The starting design is a 66-residue minibinder that lays two helices against an archaeal protein-tyrosine-phosphatase.

Target sequence: MGKIGVLFVCYGNICRSPMAEFVFRKLLDEEGLADRFYVASAATSGDHIGDPVDSRAAAELRMHGISCEGKRGRRLKRSDFTDYDYIVGMDNRNMEYIRWTAPAEPTCEISMLMDHADGGEVADPYYTGDFGRTYRDVSRGCRALLDHIREEHPELMG

Starting binder sequence: SAEEILRAHARLRNAYDDLTDAVRRQLERSGGGSPADVRLRESHEAFLREFNKVDEAAFALRLRQQ

Predicted complex (target, then binder):
């Protein structure tokens, strides 16, 4: 039985999608599901390939007991659409890029994070400066995403 | 035309993703530390930077066509 793959995607892979990646990993740990998942994150652009998580995003995660040490930015690639079961964007521009690059009949589910919860986008804290808001939105979205995945994978119920 | 450019870019992106996977696999097999490995990595990174510029331009063009 293979693991379930979840890939979070944002513009730069230094703020929103790394926060989502590590918040989701922590959530999985808390639910006893860590060994059932493979979780990663990637960018729609090449601007920050190889860069560490933005220091402000990392600091926000640390305030909540979450380490992202070792994470480096990388770009979304074609094989991600076969290697991951869920590819999750943060905003509408991410979704346009993801759908543009996806194969015609992808085997993965493509969605926007907050669509699993109360709708809307996760605003880019690189420009808003509000990393606390981003953490709260991402946390709410990740909980809803896990609920959605459990509905599609009943063997995870419990 | 814009449509022709976007189709050509889509083909280029697929080829580029294949090349990137091949480079990654080769460096994993070889360990990544030899002078030939360093040259391969550096050449690929330089090409990546140029490809990323073209990809961003193509995406912008796509959005204008909508």
């Amino acid at each position: 039985m293979g693991k379930i793959g979840v890939l979070f995607v944002c513009y730069g892979n230094i703020c929103r999608s790394p926060m989502a990646e590590f918040v989701f990993r922590k959530l999985l740990d808390e639910e006893g599901l860590a060994d059932r998942f493979y979780v990663a994150s990637a960018a729609t652009s090449g601007d920050h390939i190889g860069d560490p998580v933005d220091s402000r995003a990392a600091a926000e995660l640390r305030m909540h007991g979450i380490s992202c040490e070792g994470k480096r930015g990388r770009r979304l690639k074609r094989s991600d659409f076969t290697d991951y079961d869920y590819i999750v964007g943060m905003d509408n521009r991410n979704m346009e890029y993801i759908r543009w690059t996806a194969p015609a009949e992808p085997t993965c589910e493509i969605s926007m994070l907050m669509d699993h919860a109360d709708g809307g986008e996760v605003a880019d804290p690189y420009y808003t400066g509000d990393f606390g808001r981003t953490y709260r939105d991402v946390s709410r979205g990740c909980r809803a995403l896990l609920d959605h995945i459990r509905e599609e994978h009943p063997e995870l119920m419990g | 035309s814009a449509e022709e450019i976007l189709r050509a870019h889509a083909r280029l992106r697929n080829a580029y993703d294949d090349l990137t996977d091949a480079v990654r696999r080769q460096l994993e097999r070889s360990g990544g530390g030899s002078p030939a490995d360093v040259r391969l990595r550096e050449s690929h990174e330089a090409f990546l930077r140029e490809f990323n510029k073209v990809d961003e331009a193509a995406f912008a063009l796509r959005l204008r066509q909508q």

On binder helix 1, H9 rests against target W100, and R13 against W100 and T101. Binder N14, D17 and D18 gather around target R78, while binder R24 lies near the like charge of target K77.

On helix 2, binder L48, F51 and N52 meet target loops at I49, R75 and G46. Binder D55 forms a salt bridge with target R75 and a hydrogen bond with Y97. Farther along, binder A58, F59, R62 and L63 cover a helical patch made of target R93, E96, Y97 and W100.

However plausible, all structures and binding effects here are computed predictions, not measurements. Each round makes one replacement in the template, meaning the best design so far.

## Round 1: A10E

A10E probably impairs binding, according to the prediction. Binder A10, on helix 1, has no consistent contact with the target, and the glutamate variant cannot be placed on the target with confidence. A longer, charged side chain may be hard to accommodate here, but the contacts do not explain the result. The starting design remains the template.

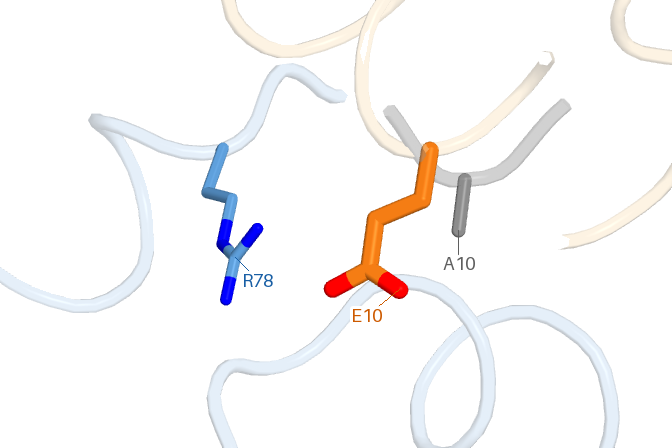
A10E near target R78, with the old side chain in gray, the new one in orange and the target in blue. Each close-up shows one of several predicted models, with close polar atoms joined by dashes; the discussion ignores those that don't recur across predictions.

## Round 2: D21Q

With D21Q, the predicted interface is likely worse than the template's. Binder D21, on helix 1, only grazes target K77, and the glutamine variant has no reliable bound arrangement. Glutamine is polar but neutral, so the loss may reflect an attraction between aspartate and lysine that needs little direct contact. D21 stays.

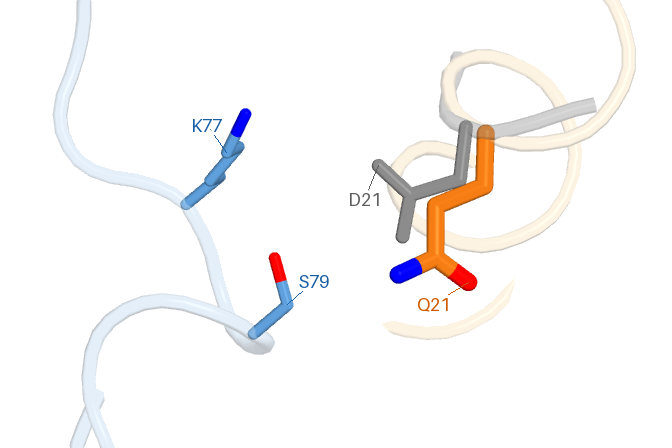
D21Q laid onto the template's pose, with target K77 and S79.

## Round 3: D17N

Note that D17N is expected to weaken the complex. Binder D17, on helix 1, sits against target K77 and R78 and hydrogen-bonds to the R78 backbone. With asparagine, the binder's position becomes uncertain. The two side chains are almost the same size, which suggests that the negative charge matters beside these basic residues. The replacement is dropped.

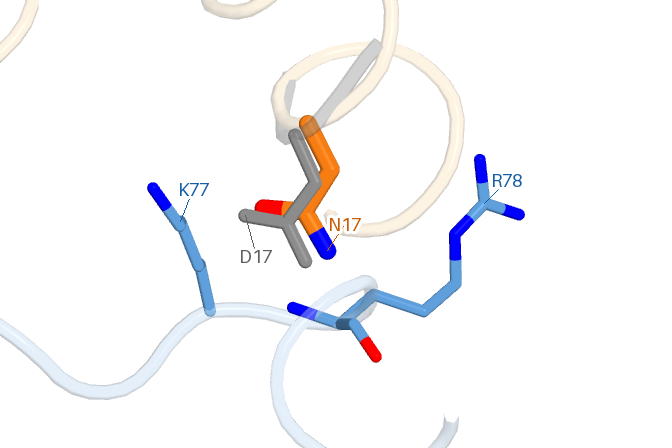
D17N overlaid on the template's pose, beside target K77 and R78.

## Round 4: D18L

As modelled, D18L probably weakens binding. Binder D18, on helix 1, forms a salt bridge with target R78, and no dependable complex emerges with leucine in its place. Leucine suits a helix but cannot pair with the arginine's charge, so the missing salt bridge is a reasonable explanation. The template keeps D18.

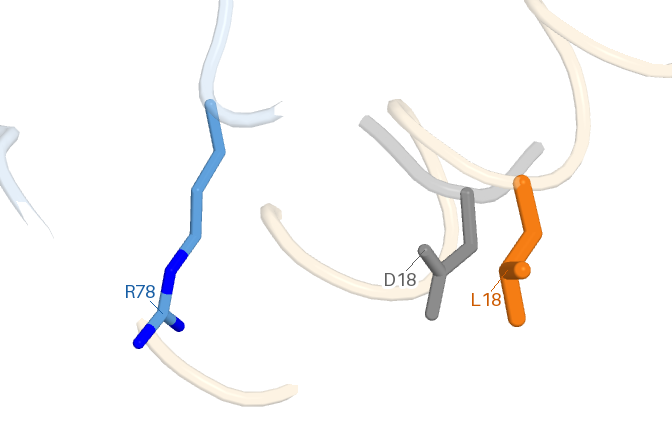
Close-up of D18L with target R78.

## Round 5: N14H

The computed interface for N14H is likely poorer than that of the template. Binder N14 leans on target R78 from helix 1, whereas the histidine variant settles into no clear position. The ring may fit less easily against the arginine than the smaller amide does, though there are no new contacts to confirm this. N14 is retained.

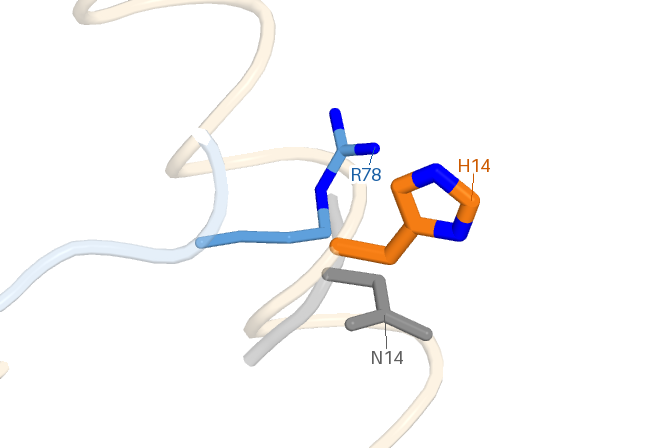
N14H shown alongside target R78.

## Round 6: D21K

D21K is expected to make the complex less stable. The aspartate makes only glancing contact with target K77, and the lysine variant yields no trustworthy placement. Lysine would add a positive charge near both target K77 and binder R24. Taken with D21Q, this points to a preference for an acid on this part of helix 1. The template is unchanged.

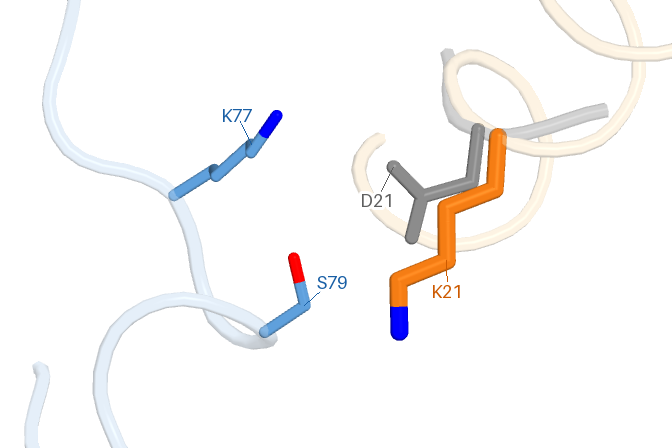
D21K superimposed on the template's pose, with target K77 and S79.

## Round 7: D17S

D17S probably reduces binding in the model. Aspartate here touches target K77 and R78 and bonds to the R78 backbone, but with serine the bound arrangement is unresolved. Serine is shorter and uncharged, and as with asparagine, the ability to hydrogen-bond seems insufficient without the carboxylate. The starting design is still the template.

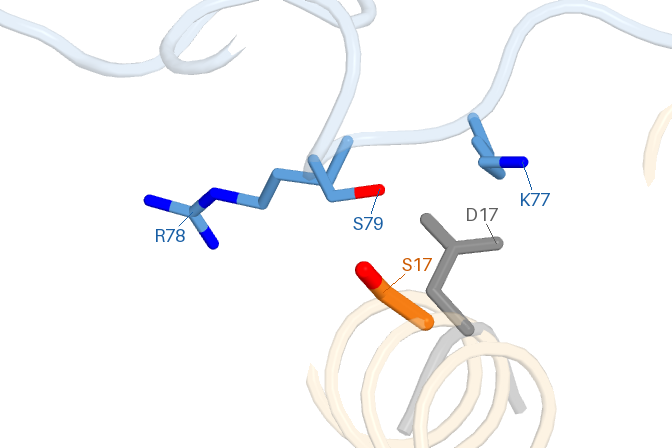
D17S with target K77, R78 and S79.

## Round 8: R62M

With R62M, the predicted interface is likely far better than the template's. Binder R62, near the end of helix 2, lies against target W100, and methionine keeps that partner. Next to it, binder L63 gains a contact with target R93.

Methionine offers a flexible, nonpolar surface that suits the indole ring of tryptophan. It also removes a positive charge from a patch that includes target R93, which may let the helix settle more closely. R62M is carried forward into the new template.

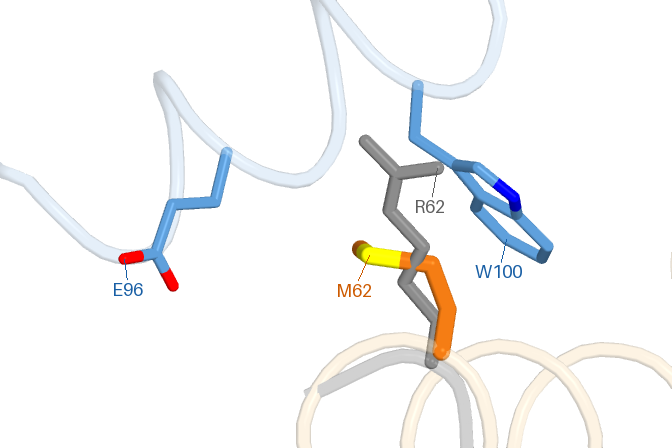
R62M beside target E96 and W100.

## Round 9: R13H

Note that R13H is expected to weaken the complex greatly. In this template, binder R13 reaches from helix 1 to target T101. Histidine contacts target R78 instead, and on the other helix binder L48 loses target I49. The shorter ring apparently cannot reproduce arginine's reach, and the distant loss suggests a shift in how the whole binder sits. R13 stays.

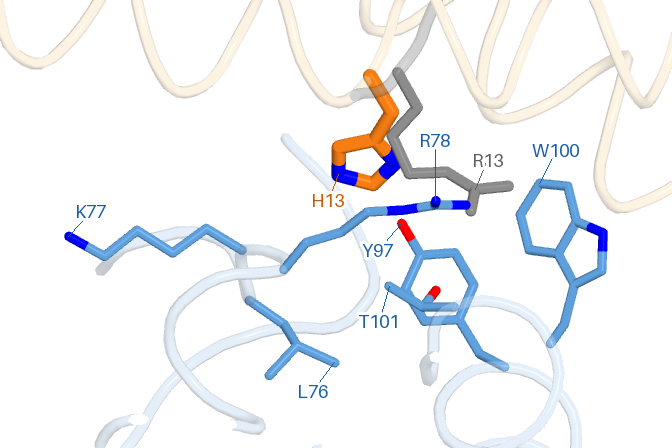
R13H among target L76, K77, R78, Y97, W100 and T101.

## Round 10: D17N

D17N, now made alongside M62, probably causes a large drop in predicted binding. Binder D17 touches target K77 and hydrogen-bonds to the R78 backbone, while asparagine merely rests against R78. Elsewhere, binder E56 gains a hydrogen bond to the backbone of target G46, but binder R13, L48 and N52 lose their packing against target T101, I49 and G46, respectively.

Changes across both helices suggest that the aspartate helps hold the entire binder in register. The template keeps D17.

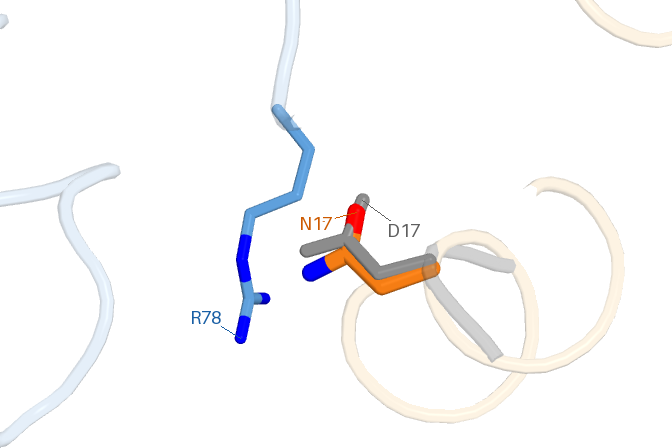
D17N and target R78, with the old binder laid onto the new pose.

## Round 11: A58L

The modelled interface for A58L is likely much worse than that of the template. Binder A58, on helix 2, sets its methyl group against target W100, and the leucine variant has no convincing bound position. A larger hydrophobic group often suits a tryptophan, but here there may be room only for a small one. The replacement is not kept.

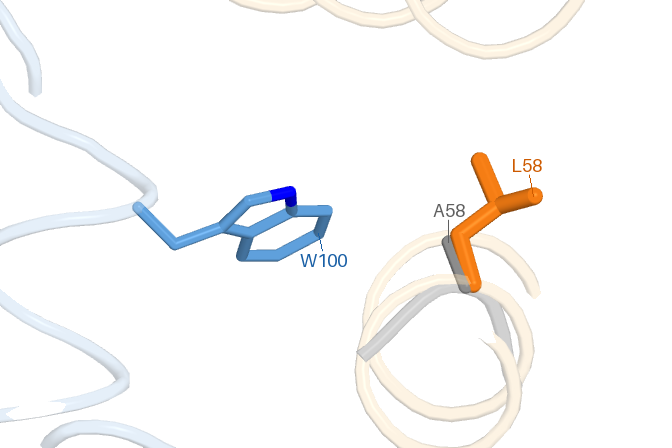
Close-up of A58L with target W100.

## Round 12: E56Q

E56Q is expected to strengthen the complex. Binder E56, on helix 2, holds its negative charge near target D47. Glutamine instead hydrogen-bonds to the backbone of target T44 and nestles against S45, although binder N52 gives up its hydrogen bond to target R75.

The amide keeps roughly the shape of glutamate while shedding the charge and adding a hydrogen-bond donor. Relief of repulsion and a better match to the loop backbone could both contribute. E56Q joins R62M in the template.

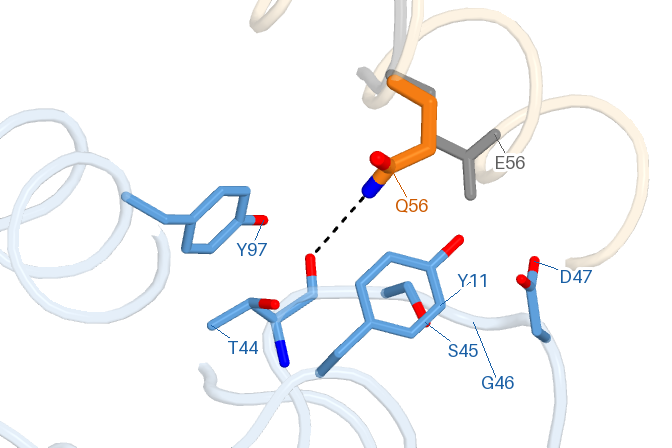
E56Q with target Y11, T44, S45, G46, D47 and Y97.

## Round 13: A58E

By the prediction, A58E probably impairs binding severely. Glutamate still touches target W100, as alanine does, but binder R13 loses target T101, F51 loses R75, and L63 loses R93. Since nonpolar leucine and charged glutamate both fare badly, added bulk is the simplest common cause, perhaps wedging the surfaces apart. Charge beside the indole could be a further cost. A58 stays.

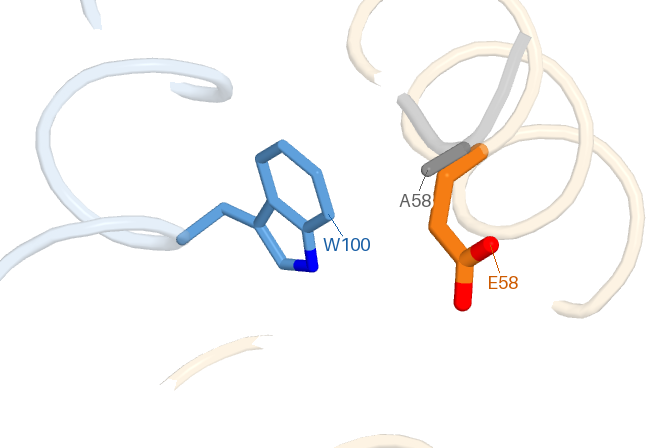
A58E shown against target W100.

## Round 14: D17Y

With D17Y, the computed interface is likely far poorer than the template's. Binder D17 now has a salt bridge with target R75, in addition to its K77 contact and its bond to the R78 backbone. Tyrosine lies against K77 and R78 but makes neither polar interaction. Binder N14 also parts from target R78, and L48 from I49.

In exchange, binder N52 and Q66 gain hydrogen bonds to target R75 and E96, respectively, and binder R13 is no longer near the like charge of R75. These gains apparently cannot offset the loss of the carboxylate anchor, and the replacement is dropped.

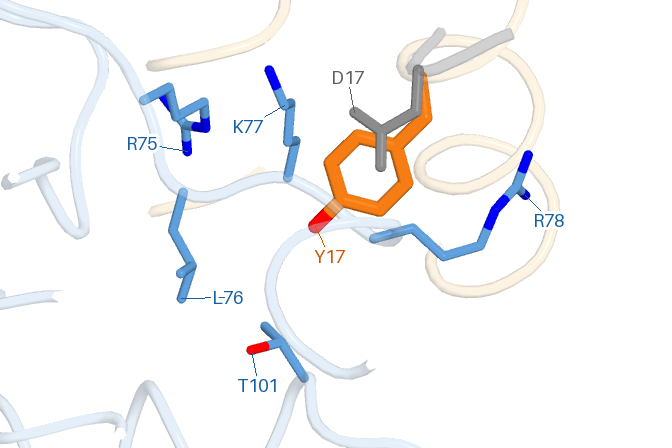
D17Y among target R75, L76, K77, R78 and T101.

## Round 15: D17K

Note that D17K is expected to destabilize the complex substantially. It removes the acid that pairs with target R75 and bonds to the R78 backbone, and the variant cannot be reliably positioned. Lysine would face target R75, K77 and R78, all positive, so repulsion plausibly compounds the loss seen with the neutral replacements. The template retains D17.

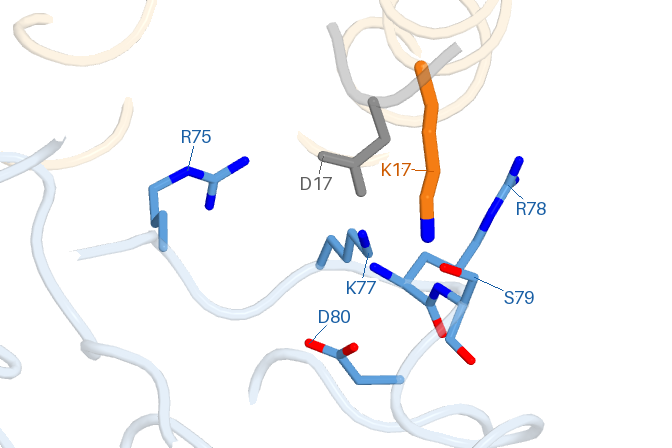
D17K laid onto the template's pose, with target R75, K77, R78, S79 and D80.

## Round 16: L63H

L63H probably lowers predicted binding by a wide margin. Binder L63, near the end of helix 2, fits against target R93 and E96. Histidine hydrogen-bonds to both but keeps close packing only with R93. Binder N52 meanwhile trades its hydrogen bond to the target G46 backbone for one to R75.

New hydrogen bonds need not be a net gain, because polar groups must give up water to form them. Leucine's fit against the aliphatic stems of these charged residues may be worth more. L63 stays.

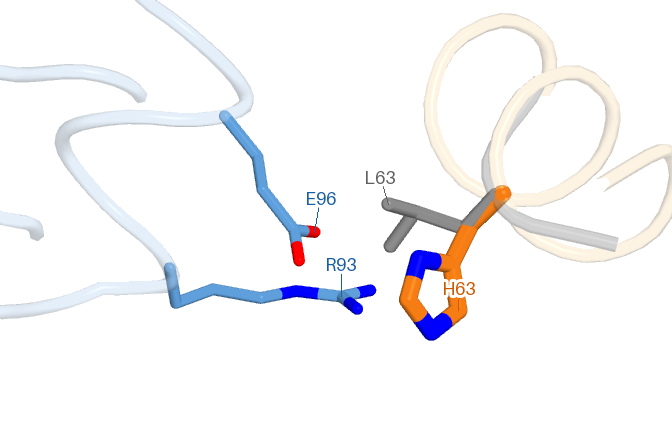
L63H beside target R93 and E96.

## Round 17: D55I

The predicted interface for D55I is likely much weaker than that of the template. Binder D55, on helix 2, touches target Y97 and hydrogen-bonds to it, while the isoleucine variant gives no well-defined complex. Isoleucine's branched, nonpolar side chain cannot make that bond and might leave the tyrosine hydroxyl without a partner. D55 is kept.

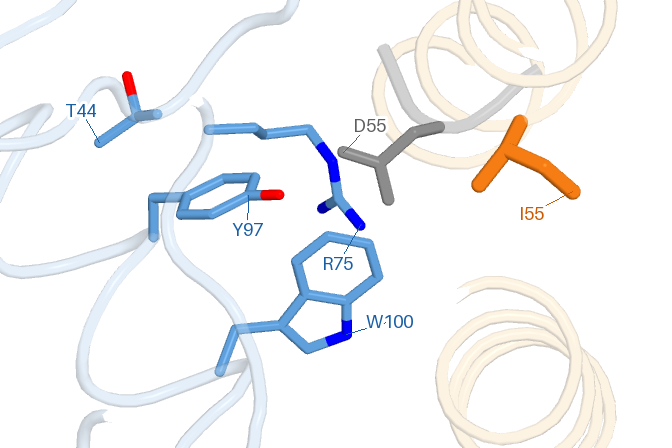
D55I overlaid on the template's pose, with target T44, R75, Y97 and W100.

## Round 18: Y16V

Y16V is expected to make the complex stronger. Binder Y16, on helix 1, only brushes target R75, and valine does the same. The differences lie nearby: binder D17 gains packing against target R78, binder T20 and D21 close onto K77, and binder R13 no longer sits near the like charge of R75.

The benefit therefore seems indirect, with removal of the bulky ring perhaps letting helix 1 seat better on the basic patch. Y16V is carried forward.

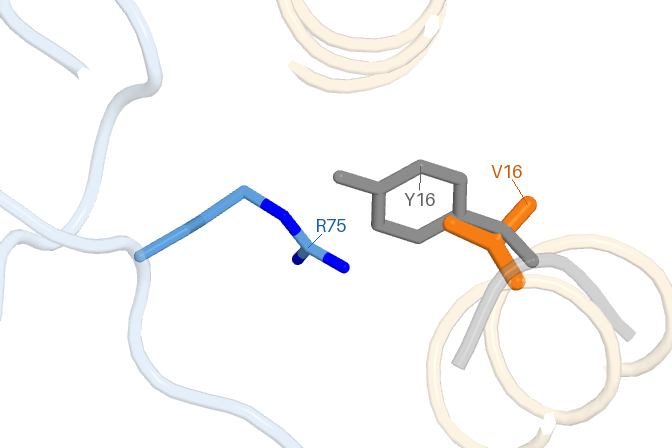
Close-up of Y16V with target R75.

## The final design and what the target favors

The best design overall combines Y16V, E56Q and R62M. Its interface is modelled with confidence, and it is predicted to bind far better than the starting design.

Final binder sequence: SAEEILRAHARLRNAVDDLTDAVRRQLERSGGGSPADVRLRESHEAFLREFNKVDQAAFALMLRQQ

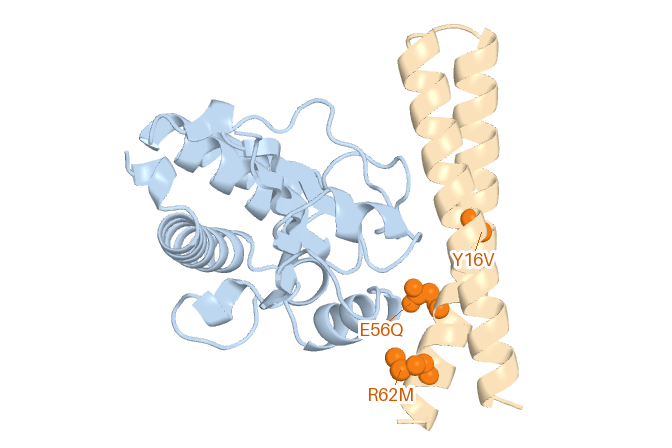
The whole final complex, with the target in pale blue, the binder in pale orange and the side chains that differ from the start as orange spheres.

Along helix 1, the predictions favor acids facing target R75, K77 and R78. In the final complex, binder D17 pairs with R75 and bonds to the R78 backbone, D18 pairs with R78, and D21 pairs with K77 and hydrogen-bonds to S79. Binder R13 and N14 are each preferred to histidine, and valine is preferred to tyrosine at position 16.

Along helix 2, they favor a neutral amide at binder position 56 for the target loop from T44 to D47, and aspartate at 55 to bond with target Y97. Around target W100 the preference is for a fitted nonpolar surface, with a small alanine at binder position 58 and methionine at 62, flanked by leucine at 63 against target R93 and E96. Binder F59 spans this patch, and L48, F51 and N52 contact the target loops, though none of these is varied.

The predictions argue against neutralizing or reversing the helix 1 acids, enlarging binder position 58, placing an acid beside target D47, and trading the packing of binder L63 for histidine's hydrogen bonds.